# Side-chain swaps in a nanobody against a molybdopterin synthase subunit

The starting design was a 115-residue nanobody modelled against the molybdopterin synthase sulfur carrier subunit from Agaricomycetes. It sat across several strands of the target and their neighbouring loops, using all three of its binding loops, CDR1, CDR2 and CDR3. All structures and effects described here are model predictions, untested by experiment.

Target sequence: MSTSAPPEITVLYFAAASTATGLTVERVPLPSGEPLPLTSLADLLVSRHPKTNLDKVLLSSQWSVDADMVDEPEKVVLKGGEEVAVICPVSGG

Starting design: QLQLVESGGGLVQAGGSMRLSCAASRNDEYLAMGWHRQAPGKQRELVAKILIRGTRYADSVKGRFTISRDNTKNTVYLQMNSLKVEDTAVYYCAALVLSPLQTYWGQGTQVTVSS

Modelled complex:
Amino acid sequence: MSTSAPPEITVLYFAAASTATGLTVERVPLPSGEPLPLTSLADLLVSRHPKTNLDKVLLSSQWSVDADMVDEPEKVVLKGGEEVAVICPVSGG
Amino acid sequence: QLQLVESGGGLVQAGGSMRLSCAASRNDEYLAMGWHRQAPGKQRELVAKILIRGTRYADSVKGRFTISRDNTKNTVYLQMNSLKVEDTAVYYCAALVLSPLQTYWGQGTQVTVSS
């Protein structure tokens, strides 16, 4: 029994997030091909970039999905094809 | 401060075409630029937007509207074909700027589609 490749999202990194990952963009497959709650994405991204400060950067960052700023991450589920941005609102505050 | 200026609206018969333009007053780093509309008594809704890597359209306009951008002029366009009476609305240009993180809106331009 074969399946197609898992759906993936495009993650955009800006400012401190780009510095932490060394990337401006990353295509991230959804685990098991299942829809991914946005609240789970931070841990997934940190697991892909160990030995970085991305975990700290994400704690202070905002999310956008398809350039819509997310007020309530717990209500957002990623299905694949989305453009998710990690937006760092301040560089020290 | 960023200003967005819409042009191209007006009156058009159903089945017709119209092109909207939105000029931004300066070159900024945009997460998105696009168009929303608000019909009388309705909430403002997305029509189309250009993202960093892609485009998005409301289901109601797919195949009839095309968004495009000229980065050299900081201008976004909405080509509207096969217009329907239900497309009647005030069309607003919007841009999400990354630094500072803020959405800017144009003044709106009226599009009226008569049967």
């Amino acid at each position: 029994m074969s399946t197609s490749a898992p759906p993936e999202i495009t993650v955009l990194y800006f400012a401190a997030a780009s510095t932490a990952t060394g990337l401006t963009v990353e295509r991230v497959p959804l685990p098991s091909g299942e829809p991914l709650p946005l609240t789970s994405l931070a841990d997934l991204l940190v697991s892909r970039h160990p030995k970085t400060n991305l975990d700290k950067v994400l704690l202070s960052s905002q999310w956008s999905v398809d350039a819509d700023m997310v007020d309530e991450p717990e209500k957002v589920v990623l299905k694949g094809g989305e453009e998710v941005a990690v937006i760092c609102p301040v560089s020290g505050g | 401060q960023l200003q967005l200026v819409e042009s191209g609206g007006g009156l058009v018969q159903a089945g017709g075409s119209m092109r909207l333009s939105c000029a931004a007053s300066r070159n900024d780093e945009y997460l998105a630029m696009g168009w929303h509309r608000q019909a009388p008594g309705k909430q403002r809704e997305l029509v189309a937007k250009i993202l960093i890597r892609g485009t998005r359209y409301a289901d109601s306009v797919k195949g009839r509207f095309t968004i495009s951008r000229d980065n050299t002029k900081n201008t976004v366009y909405l080509q509207m074909n096969s217009l329907k009476v239900e497309d009647t609305a005030v069309y607003y240009c919007a841009a999400l700027v990354l630094s500072p993180l803020q959405t800017y809106w144009g003044q709106g331009t009226q599009v009226t589609v008569s049967s």

Residues are numbered sequentially along each chain, without an antibody scheme. The binder's Leu31, Leu96, Leu98 and Leu101 covered a nonpolar surface formed by the target's Phe14, Ala67, Met69, Ala85 and Ile87. CDR2 met the target's acidic Asp66, Asp68 and Glu83, along with its Leu12 and Val25.

## p.Leu31Gln

Binder Leu31, in CDR1, rested against the target's Phe14, Ala67 and Ala85. The predicted outcome of p.Leu31Gln was a loss of affinity. The variant could not be placed reliably on the target. Glutamine is close to leucine in size, but its polar amide probably suited these nonpolar neighbours poorly.

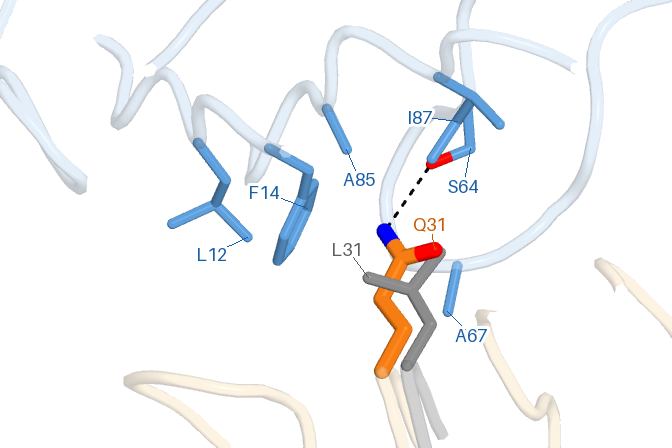
The p.Leu31Gln swap, with the old side chain in gray, the new one in orange and target residues, including Phe14, Ala67 and Ala85, in blue. Dashes in these pictures mark polar contacts in a single prediction; a bond that most other predictions lack is treated as absent in the text.

## p.Leu98His

In CDR3, binder Leu98 touched the target's Phe14 and Ile87. When p.Leu98His was compared with the starting design, the predicted advantage went to the starting design. Histidine kept only the Phe14 contact. Elsewhere, binder Leu31 lost target Ala85, and binder Arg53 stopped packing against target Glu83. A flat, polar ring may have fitted this surface less well than leucine.

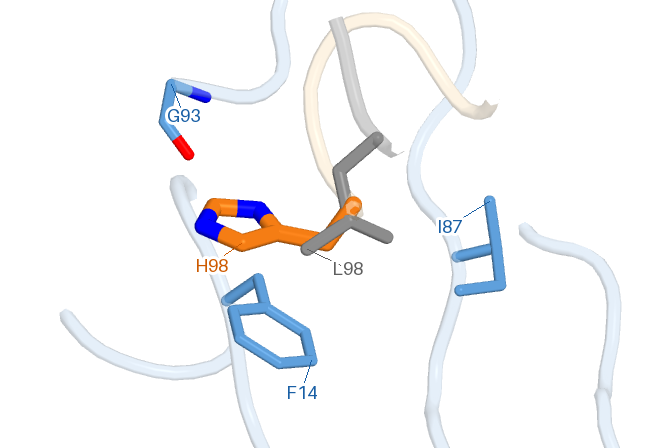
The p.Leu98His swap beside target Phe14 and Ile87.

## p.Leu31Val

This swap shortened the binder side chain that met the target's Phe14, Ala67 and Ala85. Against the starting design, p.Leu31Val was predicted to make a far poorer binder. No dependable pose emerged. Valine is nonpolar too, which suggests that leucine's reach and shape also mattered.

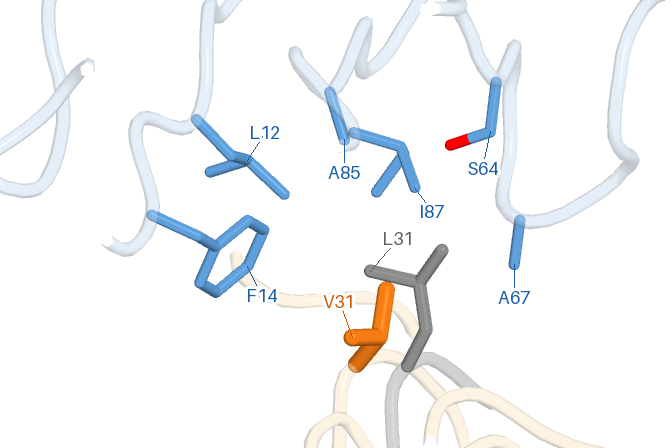
The p.Leu31Val swap among target Phe14, Ala67, Ala85 and Ile87.

## p.Lys49Phe

Binder Lys49, in CDR2, formed a salt bridge with target Asp68 and a hydrogen bond to the backbone of target Asp66. For the p.Lys49Phe variant, modelled binding was far weaker than that of the starting design. Its placement was uncertain, but phenylalanine can make neither bond and probably left the acidic loop without a suitable partner.

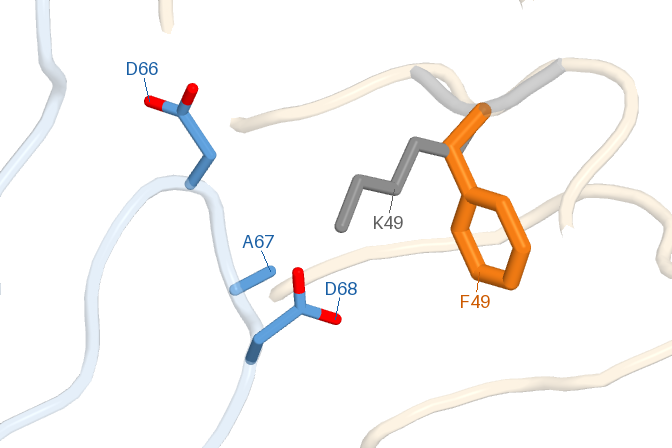
The p.Lys49Phe variant laid onto the earlier design's pose, with target Asp66, Ala67 and Asp68.

## p.Leu31Thr

Threonine replaced the binder's leucine beside target Phe14, Ala67 and Ala85. The prediction classed p.Leu31Thr as affinity-reducing, and gave no trustworthy pose. Shorter reach and added polarity are plausible causes, although they do not explain why threonine cost less than the similarly shaped valine.

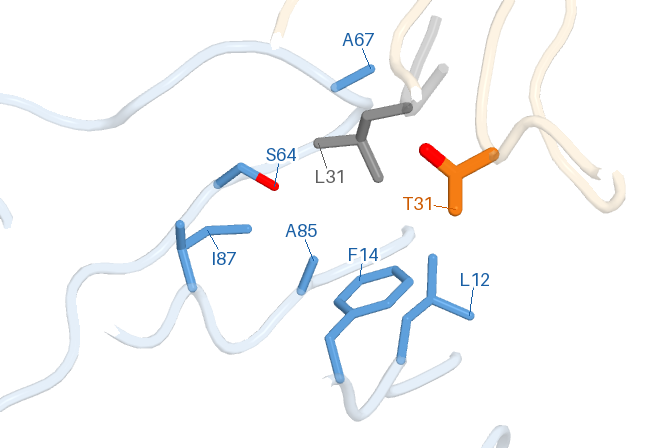
The p.Leu31Thr swap near target Phe14, Ala67 and Ala85.

## p.Leu31Arg and p.Leu51Ala

Two binder leucines changed together: Leu31, against target Phe14, Ala67 and Ala85, and Leu51, against target Asp66 and Glu83. For p.Leu31Arg with p.Leu51Ala, the predicted outcome was a large loss of affinity. The complex could not be modelled with confidence. A charge on the nonpolar patch, lost packing in CDR2, or both could have been responsible.

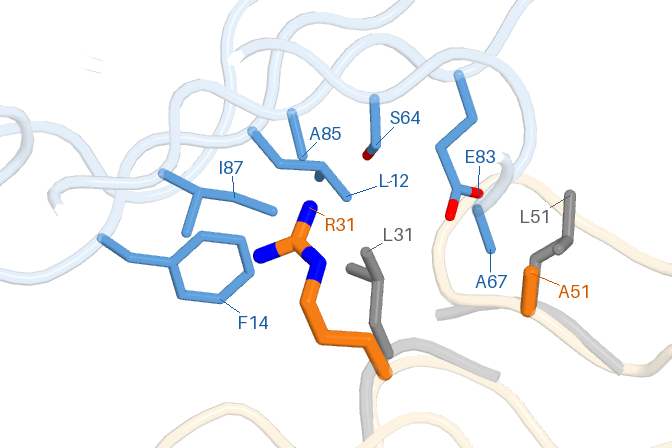
The p.Leu31Arg and p.Leu51Ala variant laid onto the earlier design's pose, with target Phe14, Ala67, Glu83 and Ala85.

## p.Pro100Thr and p.Leu101Ala

In CDR3, binder Pro100 had no lasting contact with the target, while binder Leu101 lay against target Met69 and Ile87. Between the starting design and the variant carrying p.Pro100Thr and p.Leu101Ala, the predicted advantage went to the variant.

Thr100 likewise found no steady partner, and Ala101 touched only Met69. Packing against target Glu83 passed from binder Arg53 to binder Ile52. These contacts do not readily explain the gain. Removing a proline and trimming its neighbour may have let the loop settle differently, but neither swap can be credited alone. Both were carried forward in the best design so far.

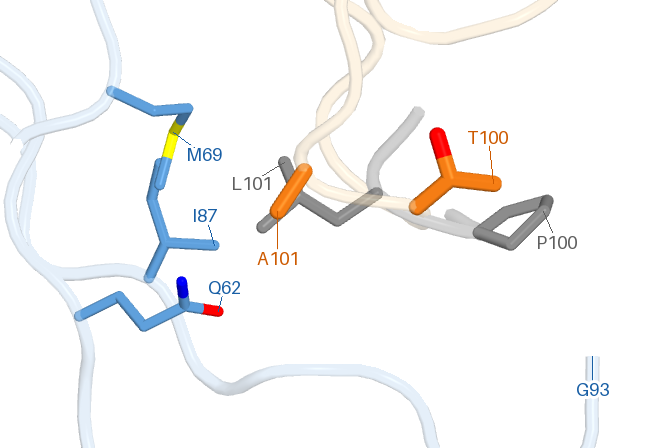
The p.Pro100Thr and p.Leu101Ala swaps with target Gln62, Met69 and Ile87.

## p.Leu51Arg

Binder Leu51 lay against the target's Asp66 and Glu83. Relative to the best design so far, p.Leu51Arg was predicted to leave the nanobody a much poorer binder. No reliable pose was found. Although arginine seems a natural partner for two acids, its long side chain may not have fitted, particularly with the binder's Lys49 and Arg56 already engaging Asp66.

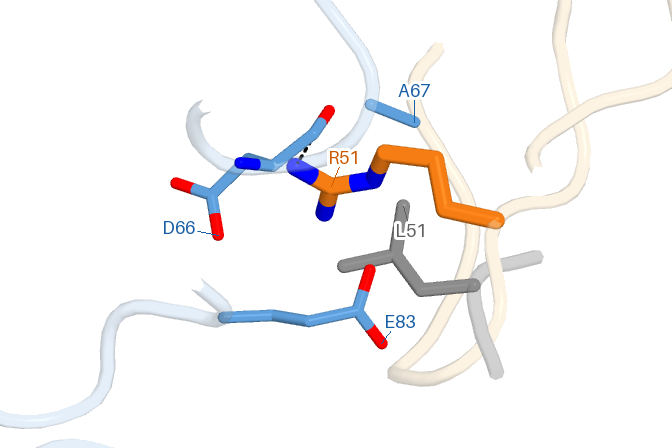
The p.Leu51Arg swap beside target Asp66, Ala67 and Glu83.

## p.Arg56Phe

Binder Arg56, in CDR2, made a salt bridge with target Asp66 and a hydrogen bond to the backbone of target Gly81. With p.Arg56Phe, computed binding was far weaker than that of the best design so far. The variant's position on the target was unresolved. The likely difficulty was a bulky ring that offered no polar group to Asp66.

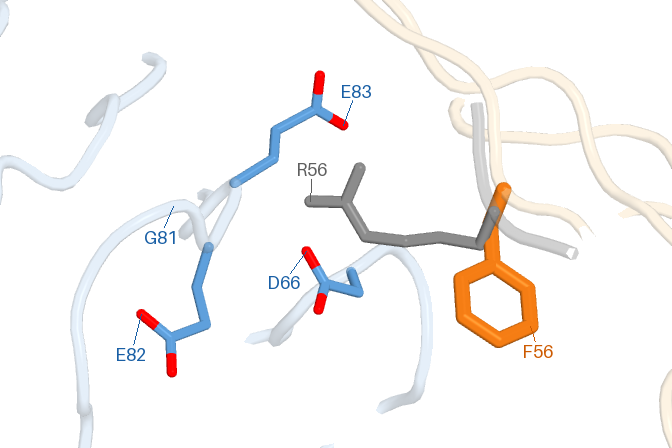
The p.Arg56Phe swap near target Asp66, Gly81 and Glu82.

## p.Arg53Tyr

At this stage, binder Arg53 in CDR2 held the target only through a backbone hydrogen bond to Glu83. The prediction classed p.Arg53Tyr as affinity-enhancing. Tyrosine preserved that bond and added packing against the target's Leu12 and Val25. An uncharged, largely hydrophobic side chain probably suited these strand residues better than arginine, and the swap was kept.

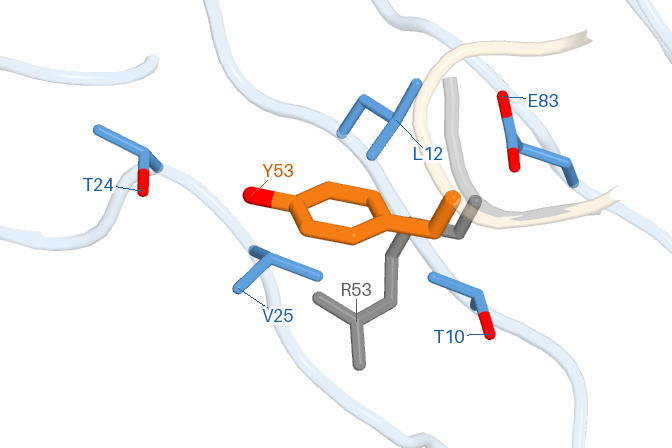
The p.Arg53Tyr swap with target Thr10, Leu12, Val25 and Glu83.

## p.Ala32Gly

Binder Ala32, in CDR1, only grazed the target's Ala67. The predicted outcome of p.Ala32Gly was a gain of affinity. Glycine's own contact was just as marginal, but binder Leu31 now reached target Ala85, and binder Tyr53 leaned on target Glu83. Binder Lys49 lost its packing against target Asp66 while keeping its polar bonds. The benefit was probably indirect, with a smaller, more flexible residue letting its neighbours adjust. This swap was also carried forward.

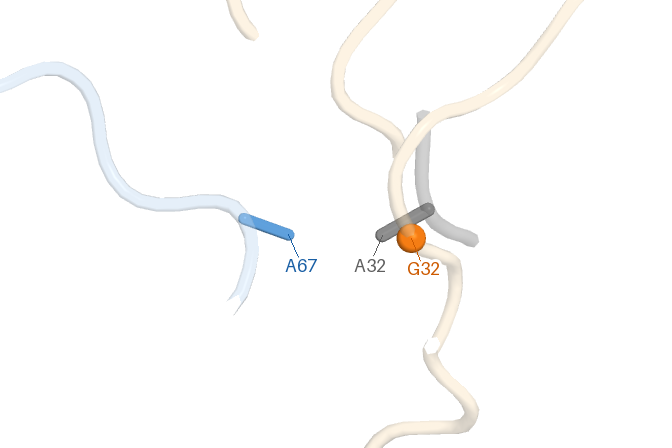
The p.Ala32Gly swap beside target Ala67.

## p.Tyr53Leu

Binder Tyr53 now covered the target's Thr10, Leu12, Val25 and Glu83, with its backbone still bonded to Glu83. The comparison of p.Tyr53Leu with the best design so far gave roughly a tie in predicted binding. Leucine retained only the Val25 contact and the backbone bond, suggesting that modest hydrophobic packing was enough here. Tyrosine stayed.

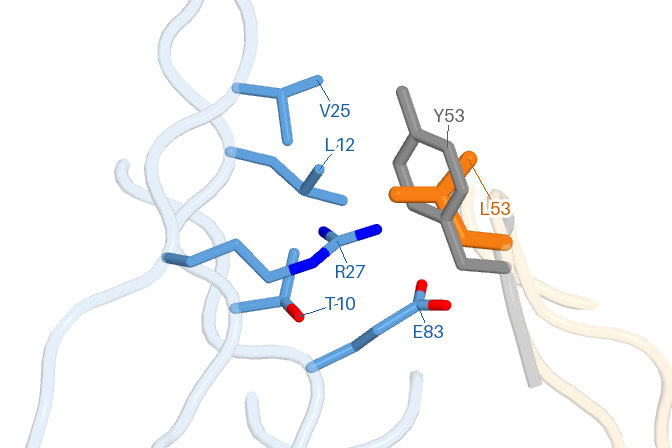
The p.Tyr53Leu swap among target Thr10, Leu12, Val25 and Glu83.

## p.Leu31Tyr and p.Arg56His

By now, binder Leu31 touched target Phe14, Ala85 and Ile87, and binder Arg56 was salt-bridged to target Asp66. Against the best design so far, p.Leu31Tyr with p.Arg56His was predicted to give a far poorer binder.

Tyr31 lay instead against the target's Leu12, Ala67 and Glu83, hydrogen-bonding to the last, while His56 touched Asp66 without a salt bridge. Target Glu83 gained contact with binder Ile52 but lost the packing of binder Tyr53 and the backbone bond from binder Gly54. In CDR3, Ser99 gained a backbone bond with target Val90 and Ala101 met target Pro89, but Leu98 left target Ile87. The larger ring may have displaced the interface, with the new contacts failing to replace the old, though the two swaps' effects cannot be separated.

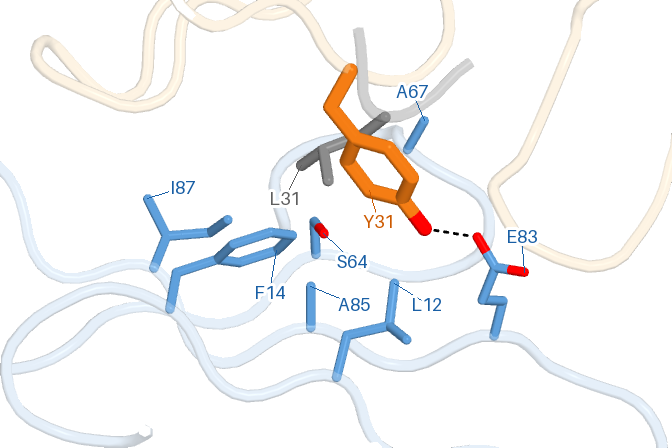
The p.Leu31Tyr swap with target Leu12, Phe14, Ala67 and Glu83.

## p.Arg56Lys

Lysine replaced the binder arginine that paired with target Asp66. For the p.Arg56Lys variant, expected binding was about on par with that of the best design so far. Lysine kept the salt bridge and added a hydrogen bond to the backbone of target Gly81. Either positive side chain apparently served, and arginine was retained.

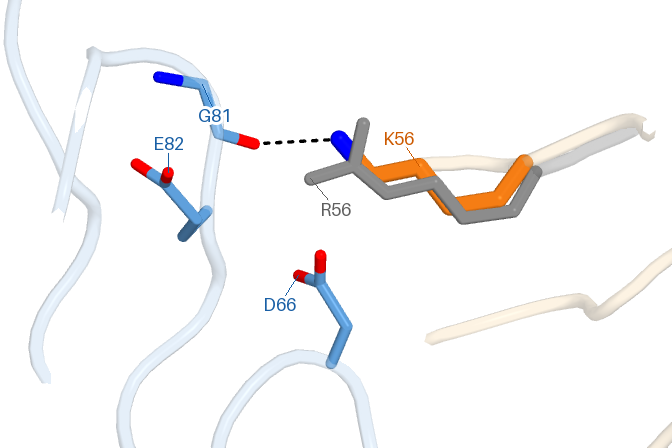
The p.Arg56Lys swap near target Asp66, Gly81 and Glu82.

## p.Arg56Asn

This swap put a shorter, neutral side chain where binder Arg56 formed its salt bridge with target Asp66. The prediction classed p.Arg56Asn as roughly affinity-neutral. Asparagine hydrogen-bonded to Asp66. Taken with the other swaps here, this suggests that a polar bond to that acid mattered more than the charge itself. Arginine again stayed.

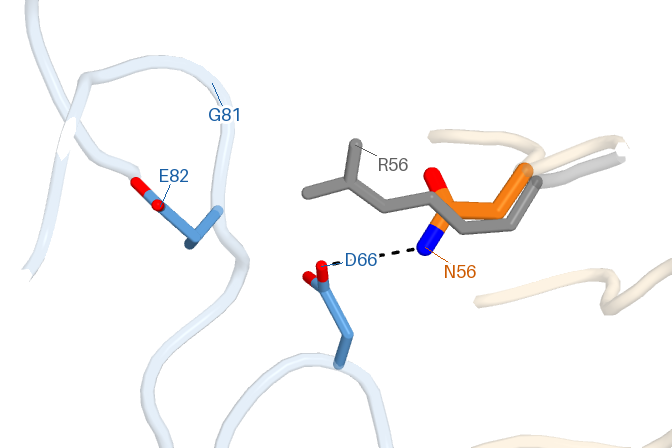
The p.Arg56Asn swap beside target Asp66, Gly81 and Glu82.

## p.Tyr53Ala and p.Ala101Leu

Binder Tyr53 lay over target Thr10, Leu12, Val25 and Glu83, and binder Ala101 touched target Met69. For p.Tyr53Ala with p.Ala101Leu, the predicted outcome was a loss of affinity. Ala53 kept only the backbone bond to Glu83. The restored Leu101 reached target Met69 and Ile87, while binder Leu31 lost target Ala85 and Ile87. Lost packing at position 53, competition between the leucines for Ile87, or both may account for the result. Neither swap was kept.

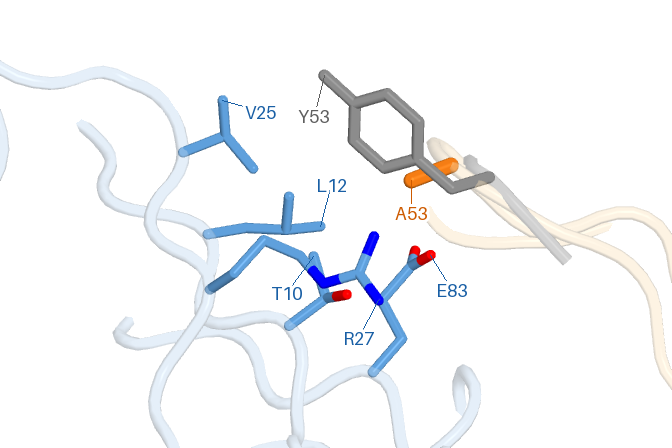
The p.Tyr53Ala swap with target Thr10, Leu12, Val25 and Glu83.

## The design with p.Ala32Gly, p.Arg53Tyr, p.Pro100Thr and p.Leu101Ala

The best design overall carried these four swaps. It was predicted to bind far better than the starting design, and its interface was modelled with confidence.

Final design: QLQLVESGGGLVQAGGSMRLSCAASRNDEYLGMGWHRQAPGKQRELVAKILIYGTRYADSVKGRFTISRDNTKNTVYLQMNSLKVEDTAVYYCAALVLSTAQTYWGQGTQVTVSS

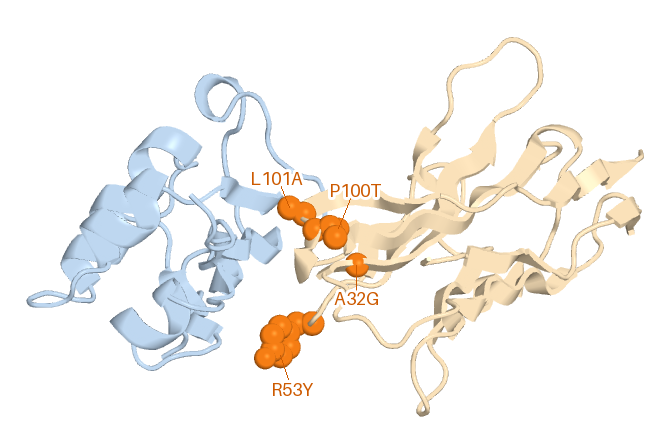
The whole final complex, with the target in pale blue, the binder in pale orange and the side chains that differ from the start as orange spheres.

On the target's nonpolar surface around Phe14 and Ile87, the predictions favored leucine at binder positions 31 and 98, with binder Leu96 covering target Ala67 and Met69. They also favored glycine at binder position 32 and the binder's Thr100 and Ala101 as a pair, probably for fit more than direct contact.

Facing the target's acids, they favored binder Lys49 for Asp68, binder Leu51 against Asp66 and Glu83, and arginine, lysine or asparagine at binder position 56 to bond with Asp66. The backbone of binder residues 52 to 54 held target Glu83, and position 53 did best with tyrosine or leucine against target Val25. The changes to avoid, according to the predictions, were shorter or polar side chains at binder position 31, histidine at 98, arginine at 51, and phenylalanine at 49 or 56.